The starting design was a helical minibinder of 69 residues, modelled against a ryanodine receptor Ryr domain-containing protein, of which the sequence shown may be a single domain. All structures and binding effects described here were computed, and none was measured.

Target sequence: MTTKAHTENIARVCHEANRAWCAINGDTSQQPWEEAEGWQRDSAIKGVEFTLANPDAPDSAQHDAWMADKLAQGWTYGPVKDAGAKTHPCLVPFEELPPMQQAKNKLFKAVVLALA

Starting binder sequence: SSAVYDSFSPRVKEAYDIWAEYMREKFGDDFDEDLMALLFKYLLGLATDEDAKARARAYGDFLKRKHGQ

Structure prediction before any mutation:
Amino acid sequence: MTTKAHTENIARVCHEANRAWCAINGDTSQQPWEEAEGWQRDSAIKGVEFTLANPDAPDSAQHDAWMADKLAQGWTYGPVKDAGAKTHPCLVPFEELPPMQQAKNKLFKAVVLALA
Amino acid sequence: SSAVYDSFSPRVKEAYDIWAEYMREKFGDDFDEDLMALLFKYLLGLATDEDAKARARAYGDFLKRKHGQ
Repeated sequence: MTTKAHTENIARVCHEANRAWCAINGDTSQQPWEEAEGWQRDSAIKGVEFTLANPDAPDSAQHDAWMADKLAQGWTYGPVKDAGAKTHPCLVPFEELPPMQQAKNKLFKAVVLALA
Repeated sequence: SSAVYDSFSPRVKEAYDIWAEYMREKFGDDFDEDLMALLFKYLLGLATDEDAKARARAYGDFLKRKHGQ
């Protein structure tokens, strides 16, 4: 059983791992967890909660659930993330994500389960 | 081979293998098997020894200085 504080710590770790991953590709734009926007922290926490509730689901499951939720909120695919327009470039089937993005999703799941 | 890696649980090894594949490609000769595993352990919040944490931070800073700009 995982407490709220433990869930948030897992989310923080996942966020910082992703920030490090982005940095290896020259993208230093991600803010530290403590400075990240509330929607970004909430999204990470929701992803952790989903993974903990569904440990045996396929590697695509977290992405699929996230996508279904965004589509239900009126988000659509767009080549640039734009919260005002509700567009996101990752609103495609998991198999159509770039290989690096697929690997980042697999890493997220693996880290969550390792820390549970 | 890495003693730090060998100490990882199976779940942590799985996560590390994903991480290390891309880090090894990016950093080439600057990829140190033991220090990279230690850095990963530190980032996961699993490092408890203060000397180990300091070594992890120093290695991370080195990589960022040399490759992150």

The binder laid its second helix across a largely nonpolar, helical surface of the target. Along that helix, R11 met target L113 and A114, A15 met target A110 and V111, I18 met target K106 and L107, and W19 also touched L107. Further on, binder Y22 rested against target W21 and A103, while binder M23, K26 and F27 gathered around target I24. From the binder's third helix, L44 reached target V13, V111 and L115. This design served as the first baseline, the term used here for the best design so far, from which each mutant was made and with which it was compared. All substitutions were in the binder.

## Mutant 1: I18A

I18A trimmed to a methyl group the isoleucine that lay against target K106 and L107. According to the model, the substitution likely diminished binding, and it was not kept. The mutant could not be placed reliably on the target, but alanine presumably fell short of the leucine and the lysine's hydrocarbon stem.

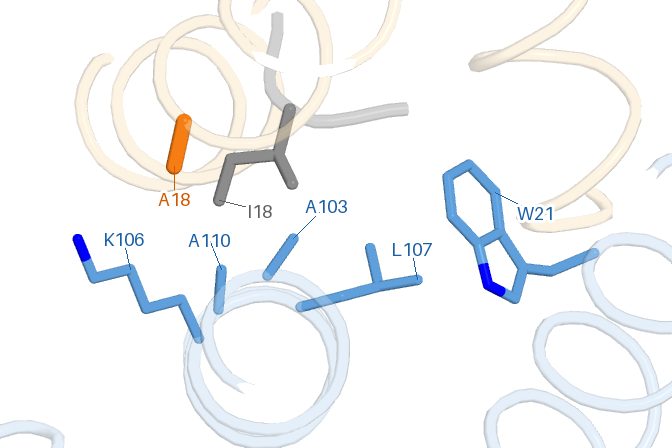
Binder I18A near target K106 and L107, with the old side chain in gray, the new one in orange and target residues in blue. Here and below, any dashes link polar atoms that lie close in one sampled model; the text counts only contacts that most of the models share.

## Mutant 2: I18T

I18T put a smaller, polar side chain at the same contact with target K106 and L107. The predicted grip on the target loosened, so I18 stayed. No dependable structure emerged. Threonine shares isoleucine's branching, which suggested that branching alone could not make up for lost nonpolar surface.

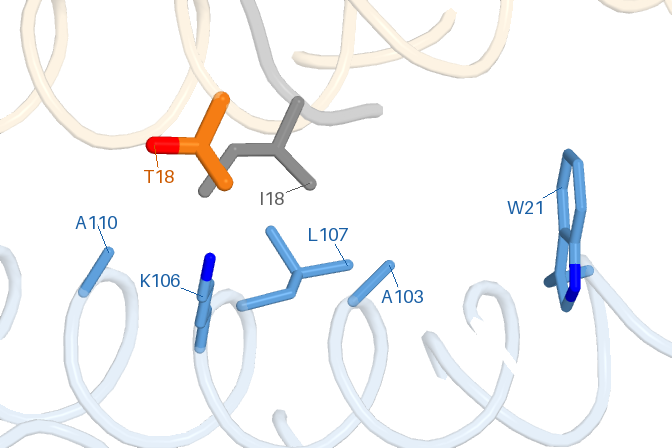
Binder I18T, shown with target W21, A103, K106, L107 and A110.

## Mutant 3: R11I

R11I replaced the arginine lying across target L113 and A114 with a branched hydrocarbon. The binder's computed hold was far weaker, and the baseline stood. With the complex uncertain, the cause could only be inferred: arginine offers a long, flexible stem for packing and a charged tip that can remain in water, and isoleucine has neither.

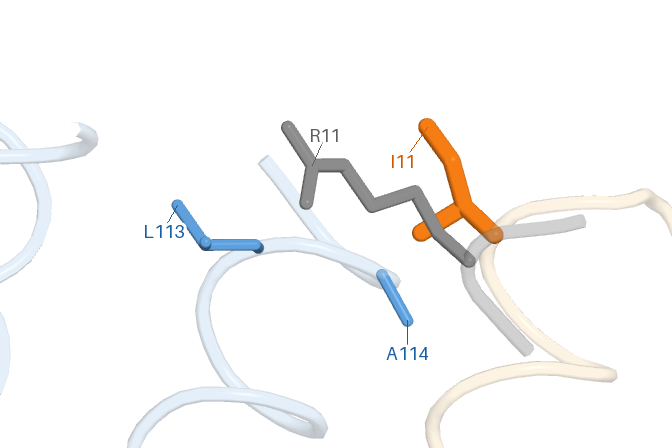
Binder R11I beside target L113 and A114.

## Mutant 4: L43I

L43I moved the branch point of a third-helix leucine that only grazed target V13. The model indicated that this likely enhanced binding, and the mutant became the baseline. I43 settled against target A17 and A20. Since the two side chains are equal in size, the gain probably came from shape, with a branch nearer the backbone suiting the shallow surface formed by these alanines.

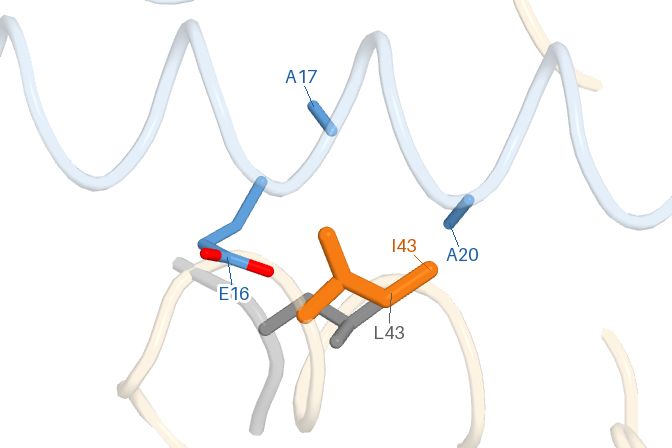
Binder L43I with target E16, A17 and A20.

## Mutant 5: K26S

K26S shortened a second-helix lysine that, in the L43I baseline, leaned on target N25. The modelled grip loosened sharply, and lysine was retained. The mutant's placement was unresolved. Serine may have been too short to reach N25, and it also supports a helix less well than lysine.

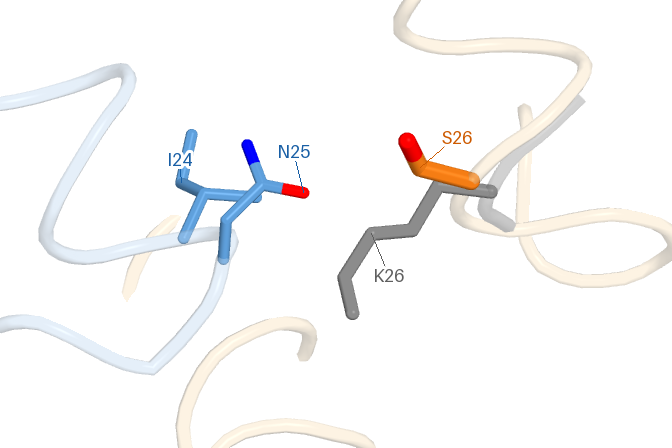
Binder K26S, overlaid on the earlier design's pose, near target I24 and N25.

## Mutant 6: W19F

W19F reduced the second-helix ring that now spanned target A20, W21, I24 and L107. The binder's hold was predicted to be weaker, so the substitution was dropped. F19 still touched target W21 and L107 but lost A20 and I24. Tryptophan's double ring apparently bridged a patch too wide for phenylalanine.

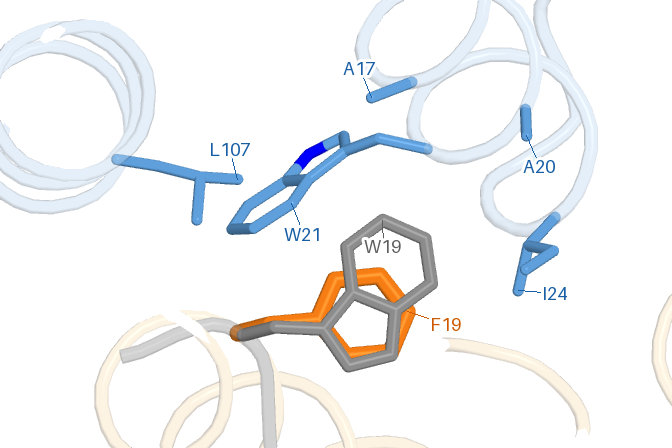
Binder W19F among target A17, A20, W21, I24 and L107.

## Mutant 7: K26L

K26L exchanged the lysine next to target N25 for a nonpolar residue. By the model's account, binding likely fell a great deal, and the baseline was unchanged. No trustworthy contacts were obtained. Leucine favors helices, so its result and that of serine were more simply explained by the loss of a long side chain with a polar tip beside the asparagine's amide.

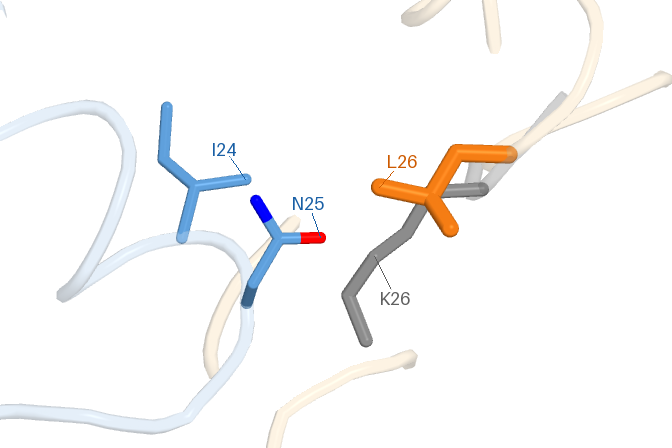
Binder K26L beside target I24 and N25.

## Mutant 8: A15Y

A15Y introduced a phenol ring where a second-helix methyl group had faced target A110 and V111. The computed grip slackened greatly, and alanine was kept. The model found no convincing arrangement of the two proteins. Their helices probably approached too closely here to admit a ring.

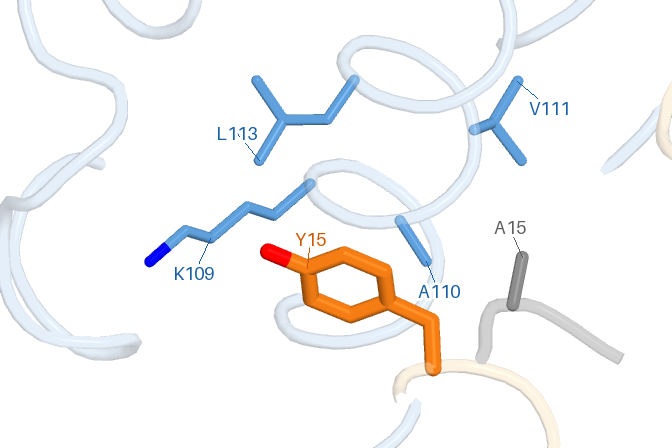
Binder A15Y with target K109, A110, V111 and L113.

## Mutant 9: R11F

R11F placed an aromatic ring at the arginine's contact with target L113 and A114. The expected hold was much weaker, and R11 remained. The bound geometry was uncertain, but the similar results for phenylalanine and isoleucine implied that hydrophobicity could not replace arginine's reach or charge, even opposite nonpolar residues.

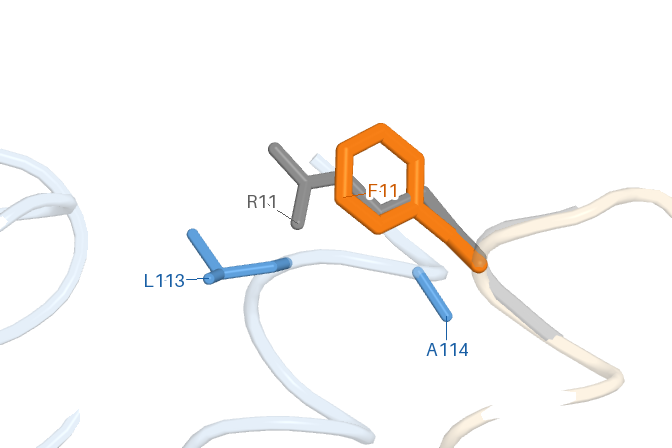
Binder R11F next to target L113 and A114.

## Mutant 10: A15W

A15W substituted tryptophan for the alanine against target A110 and V111. The calculation suggested greatly diminished binding, and the mutant was set aside. Its contacts could not be established. As with tyrosine, crowding between the helices seemed to outweigh any benefit of added nonpolar surface.

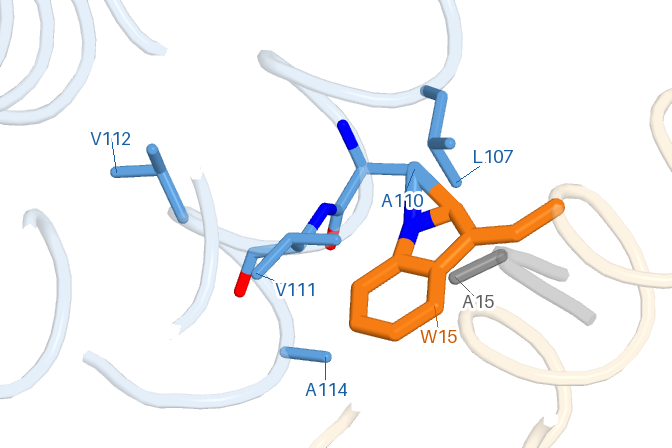
Binder A15W amid target L107, A110, V111, V112 and A114.

## Mutant 11: A15K

A15K brought a flexible, charged chain to the same site opposite target A110 and V111. The grip was predicted to loosen severely, leaving the baseline in place. No reliable complex was produced. Lysine would be expected to crowd the site as the rings did, with the possible further cost of burying a charge.

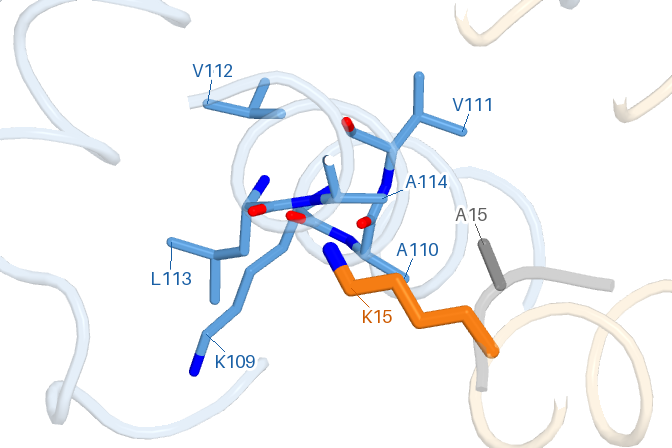
Binder A15K, superimposed on the earlier design's pose, near target A110, V111 and A114.

## Mutant 12: M23Y

M23Y changed the second-helix methionine that touched target W21 and I24 into an aromatic residue. The modelled hold was far weaker, so methionine stayed. Y23 preserved the contact with W21 but lost that with I24. A rigid ring perhaps could not follow the surface as methionine did, although this loss alone did not clearly explain so large an effect.

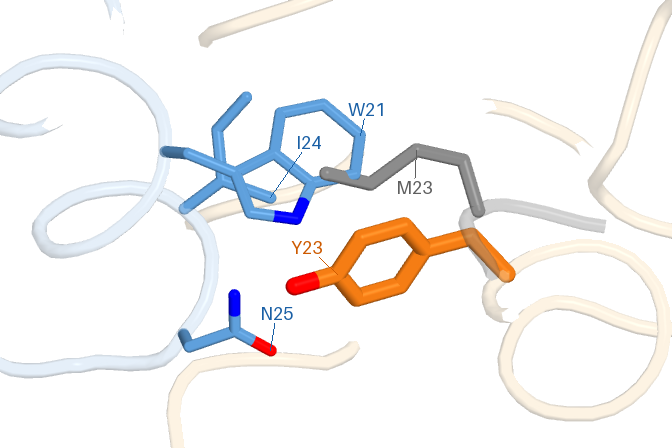
Binder M23Y with target W21, I24 and N25.

## Mutant 13: I18V

I18V removed a single carbon from the side chain resting on target K106 and L107. In the model this likely reduced binding, and it was not carried forward. V18 touched the same residues, so no lost partner accounted for the result. Together with alanine and threonine, valine suggested that smaller side chains filled this site less snugly.

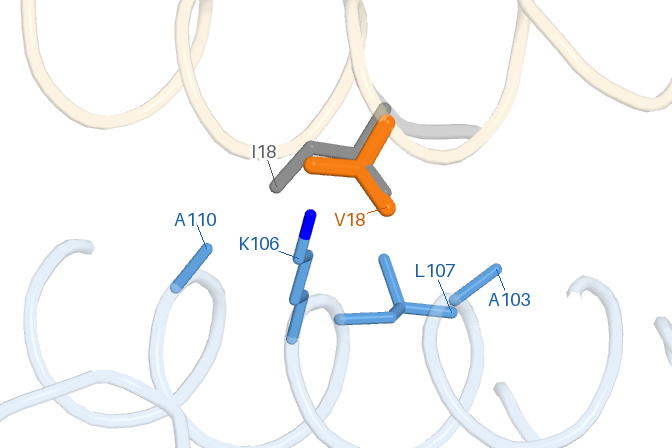
Binder I18V against target A103, K106, L107 and A110.

## Mutant 14: Y22M

Y22M swapped the second-helix tyrosine lying on target W21 and A103 for an unbranched, nonpolar chain. The predicted grip tightened, and Y22M+L43I became the baseline. M22 maintained the contact with W21 and met target M100 in place of A103. Methionine's flexibility plausibly let it fit between the tryptophan ring and the target's own methionine, both good partners for a sulfur-containing side chain.

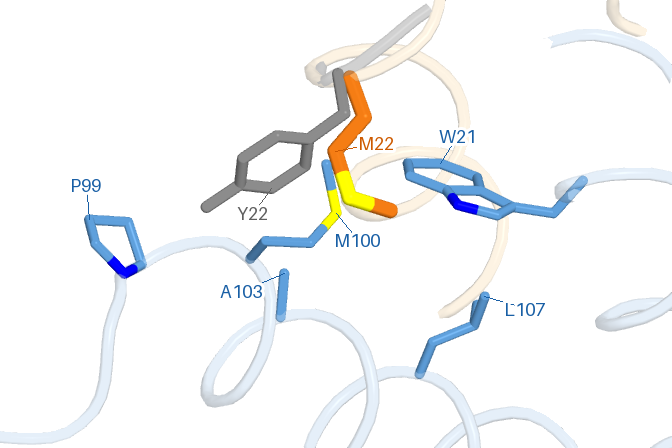
Binder Y22M among target W21, P99, M100, A103 and L107.

## Mutant 15: A15K

A15K was made again, now on Y22M+L43I, where the alanine still faced target A110 and V111. The binder's computed hold was much weaker, and the substitution was discarded. The binding mode was again undetermined. The change at binder position 22 had apparently done nothing to accommodate a long, charged residue here.

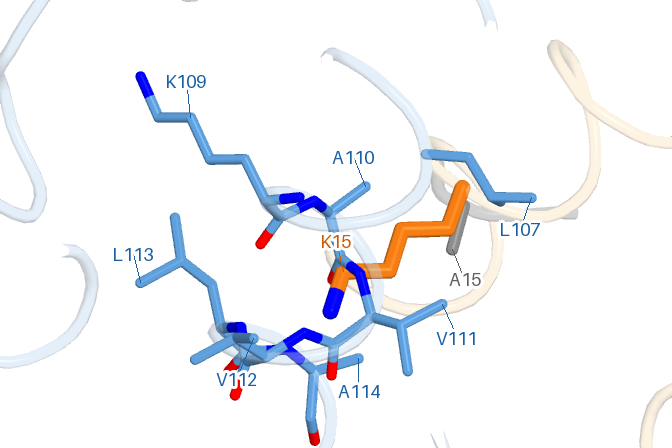
Binder A15K, laid onto the earlier design's pose, with target L107, A110, V111 and A114.

## Mutant 16: A15W

A15W was likewise repeated on this baseline, at the contact with target A110 and V111. The model pointed to a large loss of binding, and A15 was retained. No well-defined complex resulted. Every larger residue tried here had fared badly, whether aromatic or charged, making lack of room the simplest interpretation.

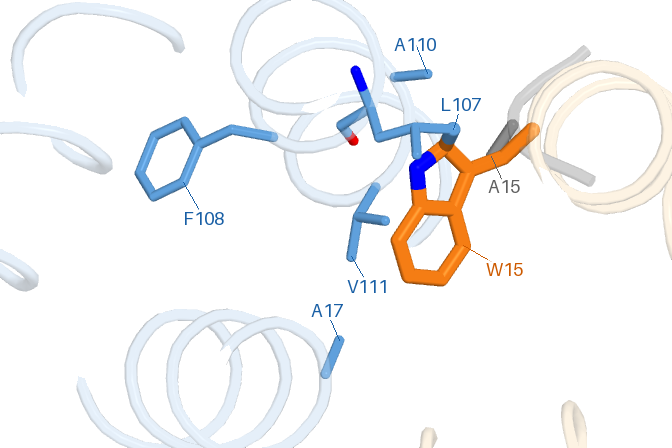
Binder A15W near target A17, L107, F108, A110 and V111.

## Mutant 17: L39W

L39W enlarged a third-helix leucine that had made no consistent contact with the target. The modelled grip tightened greatly, and the substitution joined the baseline. W39 lay against target A20 and I24, probably because its broad ring reached nonpolar surface that leucine could not. Elsewhere, binder M22 gained a contact with target L107, and binder K64 with target A23, suggesting that the binder as a whole had seated more closely.

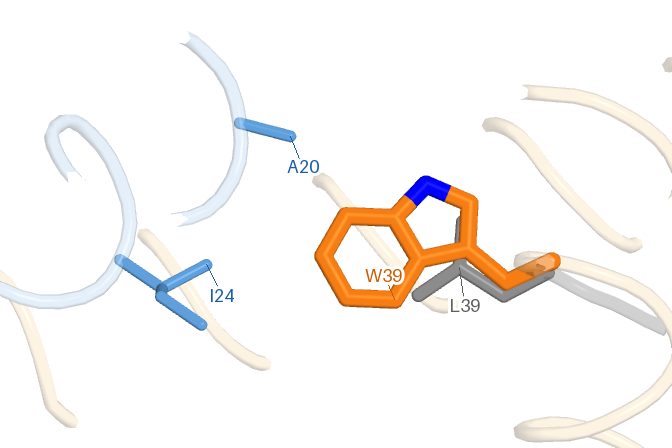
Binder L39W beside target A20 and I24.

## The resulting design and the target's preferences

The best design of the series was Y22M+L39W+L43I, which was predicted to bind far better than the start and had a confidently modelled interface.

Final binder sequence: SSAVYDSFSPRVKEAYDIWAEMMREKFGDDFDEDLMALWFKYILGLATDEDAKARARAYGDFLKRKHGQ

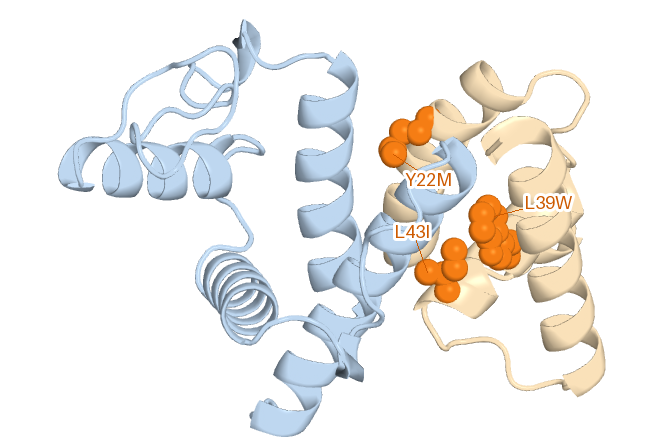
The whole final complex, with the target in pale blue, the binder in pale orange and the side chains of Y22M+L39W+L43I as orange spheres.

The predictions favored a binder whose second helix closely matched the target's nonpolar surface. That meant a small alanine at position 15 opposite target A110 and V111, the full bulk of isoleucine at 18 against target K106 and L107, and a broad tryptophan at 19. Flexible methionines were preferred to tyrosines at binder positions 22 and 23, around target W21. Long, charged residues flanked this core, with binder R11 lying over target L113 and A114, and binder K26 forming a hydrogen bond to target N25 in the final model.

On the third helix, the predictions favored isoleucine at 43 against target A17 and, most strongly, tryptophan at 39 over target A20 and I24. Binder F40, L44, L46 and K64 touched target L107, V111, L115 and A23, respectively, and binder G68 shared a backbone hydrogen bond with target G26, although none of these positions was varied.

The changes to avoid, as modelled, were enlarging binder position 15, shrinking 18 or 19, placing tyrosine at 22 or 23, and giving 11 or 26 shorter, uncharged side chains. Added bulk was favored at a position that had not yet reached the target, and disfavored at those tested where the two surfaces already met.